# Fitting an antibody to a PepSY domain

How can an antibody grip a surface that water already serves well? This site on a PepSY domain-containing protein from Planctomycetia is a helix and an adjoining loop, rich in acidic side chains and exposed backbone. Burying such groups costs energy unless the binder replaces the hydrogen bonds they made with water.

Target: MESSETIRAHAIDFFLENGADPTAGMQEVIVLADGCYSGRRFFCAELQVAWNPQTGILSLIDDKAETTEISINDEDPTANAA

Starting antibody Fv: VH: QVQLQESGPGLVKPSETLSLTCTVSGFTSDKFVIHWVRQAPGKGLEWLGVINSNGVAFYNTPFTSRLTISVDTSKNQFSLKLSSVTAADTAVYYCARSKHGAFDHWGQGTLVTVSS VL: EIVLTQSPDFQSVTPKEKVTITCRASQSVYDRLHWYQQKPDQSPKLLIKHVSTLESGIPSRFSGSGSGTDFTLTINSLEAEDAATYYCQQTLGLPSTFGQGTKLEIK

This is the structural model for those sequences.
């Protein structure tokens, strides 16, 4: 079971808590750096959530482009996939 | 400081519609979510649904045919209507605010008794 | 629907003892597990969010631990005022669900 499920749940919470409908238009994008997995971005309405697995920081970006950062104790995706 | 207050009738007749209001204050943002939770006498907590300040709502599956949650954007008031009530709907009804998923503020609750 | 099963249903406890309450989920809920205290005739009160994060204003004798499907609430030196019913809750998805509750009484 991959750690992306908990990150997605945090994103859904943020979108709902900020007036969006995550069932009607949430998009999820994998971020690559030099062809390697580098994180995820979630978009809903004018809101965005950015996950950086290297730092364990989840960035919550509201419709005024103000950013709140929270630390997530996330598991290694390869450990869950094994 | 965030405050929530439930209000509504204490007694509802079977087959009628239960109507409750949750009035909120002390929020620093115009964006937030309110959950409704009920507790039958001597029983545990049952999640009913959630609505955000823009009216996006989700309901627990057993209630989708009977439950409506709504918001009055001009008054920071959230409403719950539960139709076709029976004695099984007798409970204390709470509204609660969530932040990052955790329900960090709860109203005091209002008892609704369904009795003829 | 994710079912949360608490253990025990009821416990009679002596002040100053360590108390442990468990919550088992029917599937992994990751860090999306919270604990609430409900005293008689009061609304629930958030104690611990996201498994182990103590809510502001909650005494440090409360702690939470666990991962995946198995979670524990610990009261490290019980006070008389801790007599209450305790609930776990998952918020991994909708619908959110609560455990059936654990009632603590003072001997």
């Amino acid at each position: 079971m991959e750690s992306s499920e908990t990150i997605r749940a945090h994103a859904i919470d943020f979108f709902l808590e900020n007036g969006a409908d995550p069932t009607a238009g949430m998009q999820e994008v994998i971020v690559l750096a030099d062809g390697c997995y580098s994180g995820r971005r979630f978009f809903c309405a004018e809101l965005q959530v950015a996950w950086n697995p290297q730092t364990g920081i989840l960035s919550l970006i509201d419709d005024k482009a103000e950013t709140t950062e929270i630390s997530i104790n996330d598991e290694d995706p390869t450990a869950n996939a094994a | 400081q965030v405050q929530l207050q439930e209000s509504g009738p204490g007694l509802v007749k079977p087959s009628e519609t239960l109507s409750l209001t949750c009035t909120v204050s002390g929020f620093t943002s115009d964006k937030f979510v309110i959950h409704w939770v009920r507790q039958a006498p001597g029983k545990g907590l049952e999640w009913l649904g959630v609505i955000n300040s823009n009216g996006v709502a989700f309901y627990n599956t057993p209630f989708t045919s009977r439950l409506t949650i709504s918001v009055d954007t001009s008054k920071n008031q959230f409403s719950l209507k539960l139709s076709s009530v029976t004695a099984a709907d007798t409970a204390v009804y709470y509204c609660a605010r969530s932040k990052h998923g955790a329900f960090d503020h709860w109203g005091q609750g209002t008892l609704v008794t369904v009795s003829s | 629907e994710i079912v949360l099963t608490q253990s025990p249903d009821f416990q009679s406890v002596t002040p100053k003892e360590k108390v442990t309450i468990t919550c088992r989920a029917s599937q992994s809920v990751y860090d999306r597990l919270h604990w609430y205290q409900q005293k008689p005739d009061q609304s629930p009160k958030l104690l611990i969010k996201h498994v182990s994060t103590l809510e502001s204003g909650i005494p440090s004798r409360f702690s939470g631990s666990g991962s995946g499907t198995d979670f524990t609430l610990t009261i490290n030196s019980l006070e008389a005022e801790d007599a209450a019913t305790y609930y776990c809750q998952q918020t991994l998805g909708l619908p959110s669900t609560f455990g059936q509750g654990t009632k603590l009484e003072i001997k």

All structures and binding outcomes here come from computation rather than measurement. HC and LC mark the antibody's heavy and light chains, and numbering runs sequentially along each chain instead of following an antibody scheme.

## The heavy chain at the end of the helix

Tighter or looser binding after HC G101K? Looser, by prediction. In CDR-H3, the glycine's backbone hydrogen-bonds to target E17, whereas the lysine mutant cannot be placed reliably on the target. A long side chain probably does not fit where the backbone comes so close, and the glycine stays.

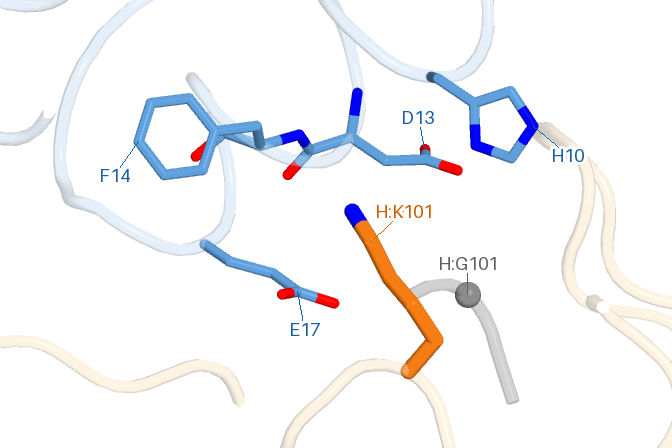
HC G101K near target H10, D13, F14 and E17, with the old residue in gray, the new in orange and the target's in blue. Throughout, dashed lines are the polar contacts of just the one model drawn; the text follows the consensus of the predictions, so the two can differ.

Would you call HC F32Y affinity-enhancing, affinity-reducing or affinity-neutral? Neutral, as modelled. This CDR-H1 phenylalanine hydrogen-bonds to target E17, backbone to backbone. Tyrosine only grazes E17, while LC R32 gains packing against target D13, perhaps in compensation. Like any mutation that merely ties, it is set aside.

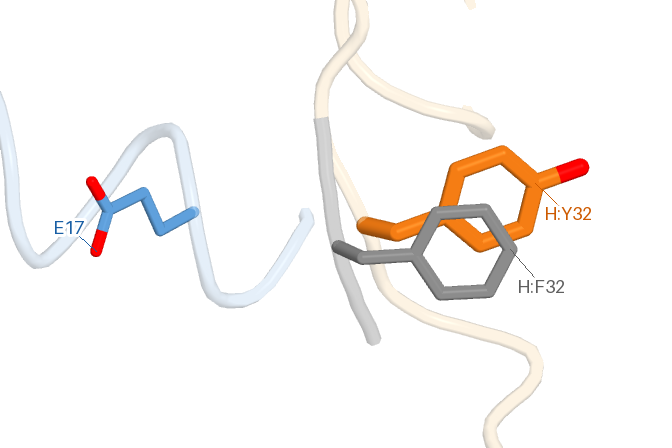
HC F32Y beside target E17.

## CDR-L1 and CDR-H1 along the helix

Is LC D31K deleterious to binding? No, it is predicted to be neutral. The aspartate hydrogen-bonds to target T6 and H10, while lysine lies against target D74 in a shifted pose, and HC N52 and V56 lose their packing on target L16. The new arrangement may offset these losses, so the tie need not mean that the position is idle.

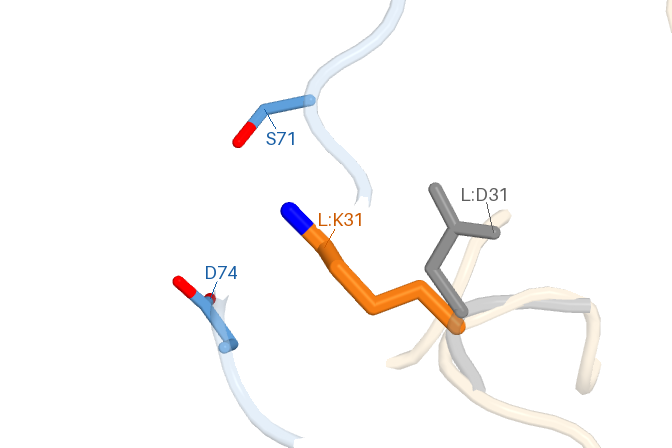
LC D31K with target S71 and D74, the old binder overlaid on the new pose.

A colleague expects HC V33K to bind more poorly than the best design so far; do you agree? The prediction does. Valine rests against target L16 and E17. Lysine forms a salt bridge with E17 but leaves L16, and the antibody sits differently. Its bulk may force a rearrangement that the charge pair cannot repay.

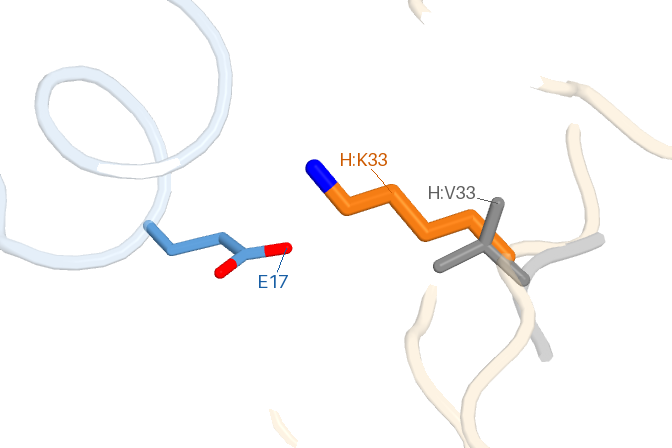
HC V33K with target E17, the old binder overlaid on the new pose.

Does LC R32N tighten or loosen binding? It loosens it in the model. Arginine lies against target A9, hydrogen-bonds to H10 and forms a salt bridge with D13. Asparagine trades all this for a hydrogen bond to target T6. Short and uncharged, it seems unable to span the same stretch of helix.

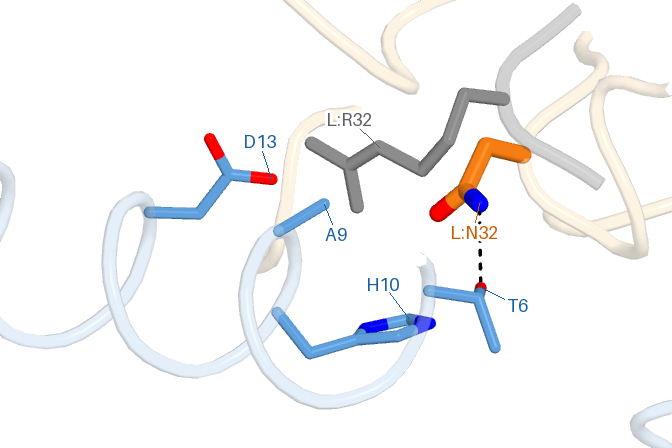
LC R32N among target T6, A9, H10 and D13.

## CDR-H2 and the target loop

How would you categorise HC V56I: enhancing, reducing or neutral? Neutral for computed affinity. Valine touches target L16 and D21, and isoleucine keeps only D21. The similar branched shape appears acceptable, and the contact with L16 from this position looks dispensable.

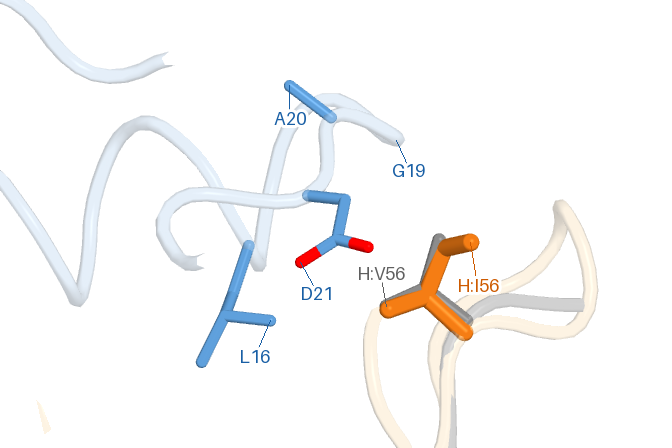
HC V56I near target L16, G19, A20 and D21.

Does HC V56M harm binding? Yes, it is predicted to be deleterious. Where valine meets target L16 and D21, methionine yields no dependable pose, so its contacts cannot be read. One possibility is that a longer, flexible side chain suits this spot less than one branched next to the backbone.

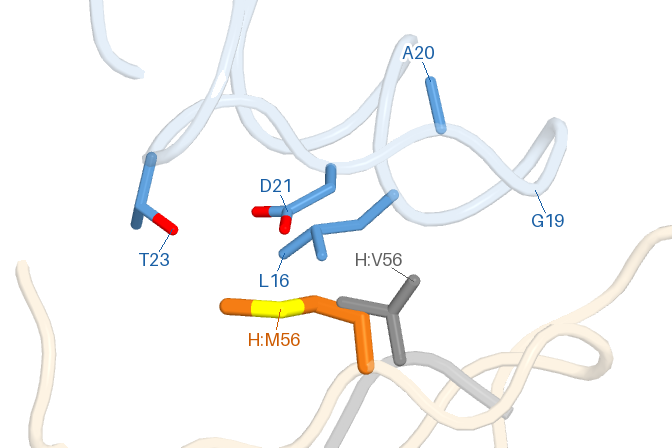
HC V56M near target L16, G19, A20, D21 and T23.

## CDR-H3 and the light-chain loops

Is it true that HC K99A binds more poorly than the best design so far? No, predicted binding is comparable. Lysine and alanine alike only brush target E17, which suggests that a positive charge contributes little merely by being near an acid. The starting design still stands.

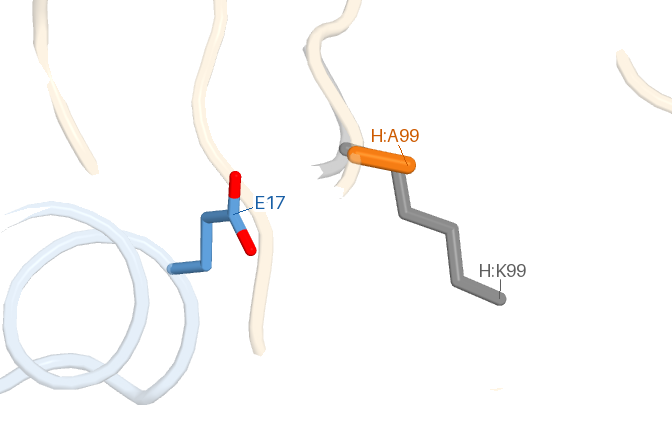
HC K99A beside target E17.

Tighter or looser with LC D31E? Tighter, the model says, and this mutant becomes the best design so far. Glutamate keeps the aspartate's hydrogen bonds to target T6 and H10, and LC L92 gains packing against target E5. The extra methylene may let those bonds form while the light chain settles more comfortably. Since lysine ties with aspartate here, geometry is a likelier explanation than charge.

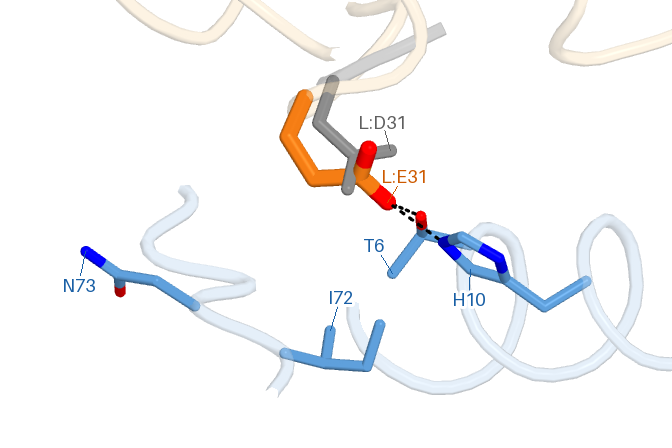
LC D31E with target T6, H10, I72 and N73.

With LC E31 carried forward, does LC S96L enhance affinity, reduce it or leave it alone? It leaves predicted affinity about the same. Neither serine nor leucine at this CDR-L3 position makes lasting contact with the target, so the added hydrophobic surface presumably has nothing to cover.

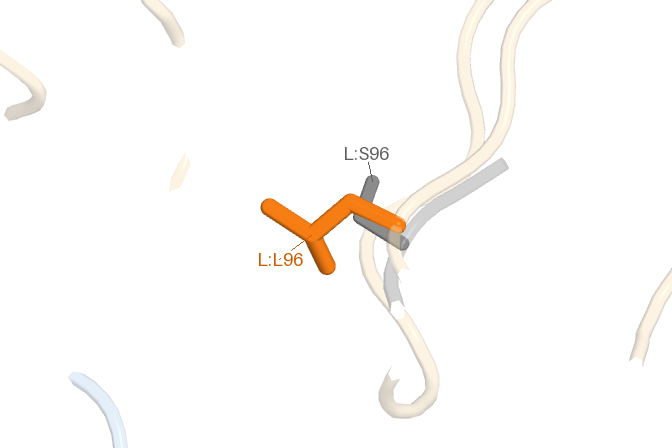
LC S96L, with no target residue near enough to draw.

Is LC R32N deleterious when its neighbour is LC E31? Yes, and the predicted loss is large. Here arginine packs against target A9 and H10, hydrogen-bonds to H10 and pairs with the charge of D13. With asparagine, the model finds no convincing placement. Losses in both backgrounds point to the arginine as an anchor.

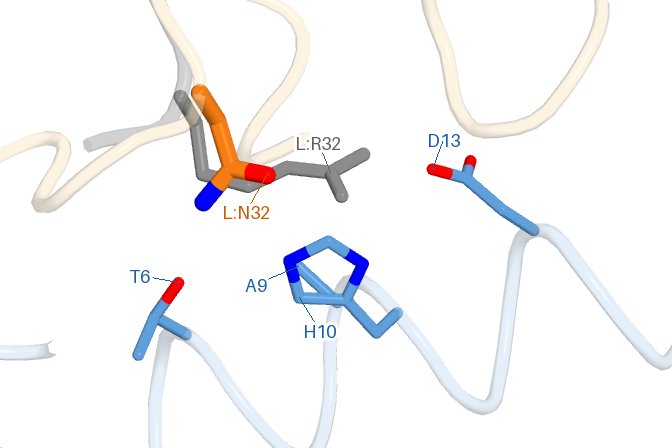
LC R32N with target T6, A9, H10 and D13, the mutant overlaid on the earlier design's pose.

## The heavy chain around target L16 and E17

Suppose a colleague says HC S98N weakens binding; would the prediction agree? It would. Both serine and asparagine make only glancing contact with target E17, but in the mutant the backbones of HC F32 and G101 lose their hydrogen bonds to it. The larger amide probably disturbs the loops that cradle this glutamate. A residue can matter through what it allows its neighbours to do.

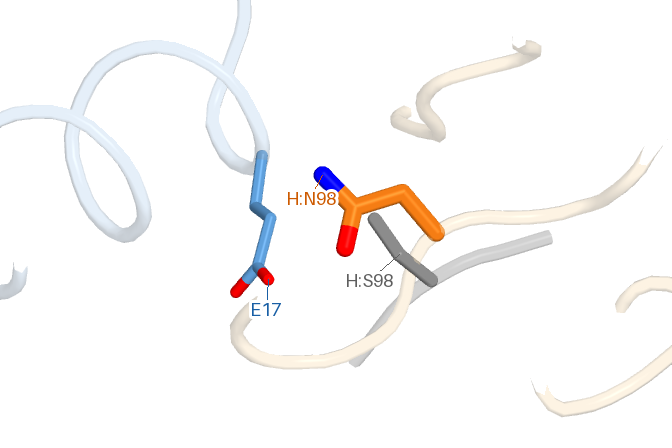
HC S98N beside target E17.

Is binding tighter or looser after HC F58N? Looser, as computed. The aromatic ring lies against target L16 and T23, whereas asparagine holds no stable contact and the pose shifts. A small polar amide is probably a poor substitute for a broad surface that shields leucine from water.

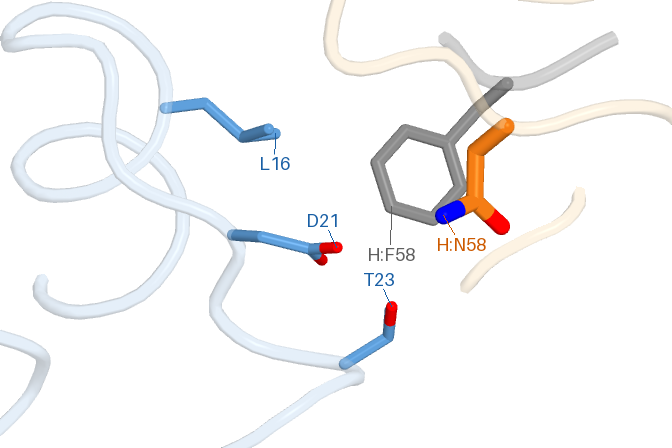
HC F58N near target L16, D21 and T23.

Where does HC V33A belong: affinity-enhancing, affinity-reducing or affinity-neutral? It is predicted to be enhancing, and it joins LC D31E in the best design so far. Alanine keeps valine's contact with target E17 and gives up L16, while LC Y30 gains a hydrogen bond to target S3. Together with the poorer lysine mutant, this suggests a cramped position where less bulk lets the whole antibody seat better.

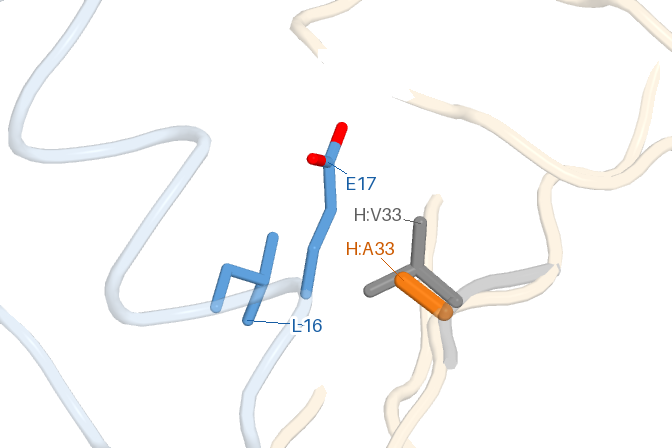
HC V33A beside target L16 and E17.

Would you side with someone who expects HC V56T to bind more poorly than that double mutant? The model does not: binding is comparable, and valine stays. In this background valine packs only against target D21, and threonine does likewise. Valine, isoleucine and threonine all branch at the β-carbon and methionine does not, so shape may count for more here than polarity.

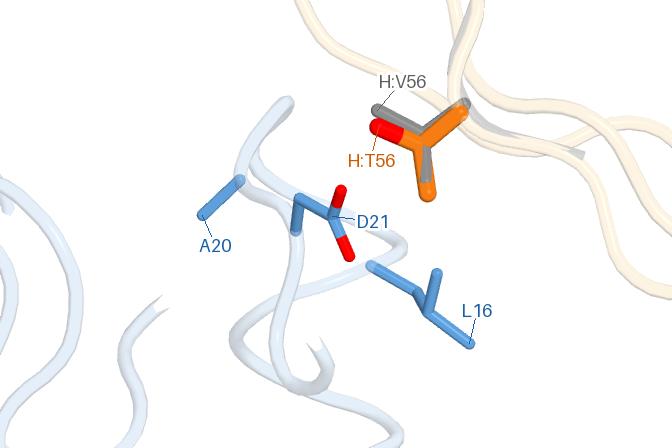
HC V56T near target L16, A20 and D21.

## The whole interface

The best design overall carries LC D31E and HC V33A. It is predicted to bind far better than the start, though its modelled interface is only moderately certain.

Its sequence: VH: QVQLQESGPGLVKPSETLSLTCTVSGFTSDKFAIHWVRQAPGKGLEWLGVINSNGVAFYNTPFTSRLTISVDTSKNQFSLKLSSVTAADTAVYYCARSKHGAFDHWGQGTLVTVSS VL: EIVLTQSPDFQSVTPKEKVTITCRASQSVYERLHWYQQKPDQSPKLLIKHVSTLESGIPSRFSGSGSGTDFTLTINSLEAEDAATYYCQQTLGLPSTFGQGTKLEIK

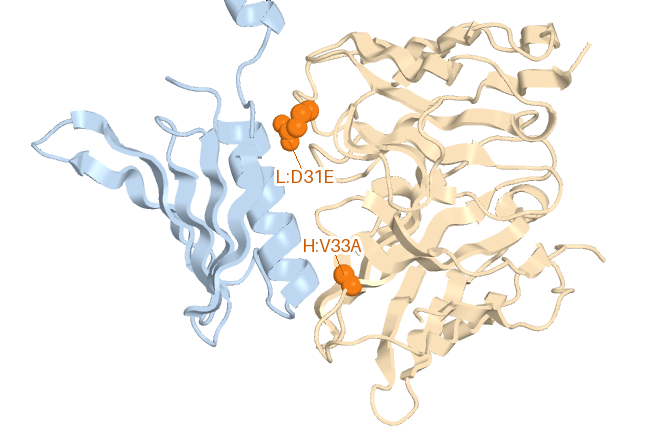
The whole final complex, with the target pale blue, the binder pale orange and the side chains that differ from the start as orange spheres.

What, then, does this target want? Along its helix, the predictions favor long polar side chains: arginine at LC 32 to reach target H10 and D13, and glutamate at LC 31 for target T6 and H10. LC Y30 and L92 cover target E5 and T6, though neither is tested by mutation.

Around target E17, they favor small residues: alanine at HC 33, glycine at HC 101 and serine at HC 98, which hydrogen-bonds to E17 in the best design. These appear to leave room for the backbones of HC F32, H100 and G101 to hold that glutamate.

Toward the target's loop, they favor phenylalanine at HC 58, against target L16, P22 and T23, and a β-branched residue at HC 56. HC N52 and N54, also untested, supply hydrogen bonds to the target's backbone.

The predictions argue against crowding target E17, even with an opposite charge, against methionine at HC 56, and against exchanging LC R32 or HC F58 for a short amide.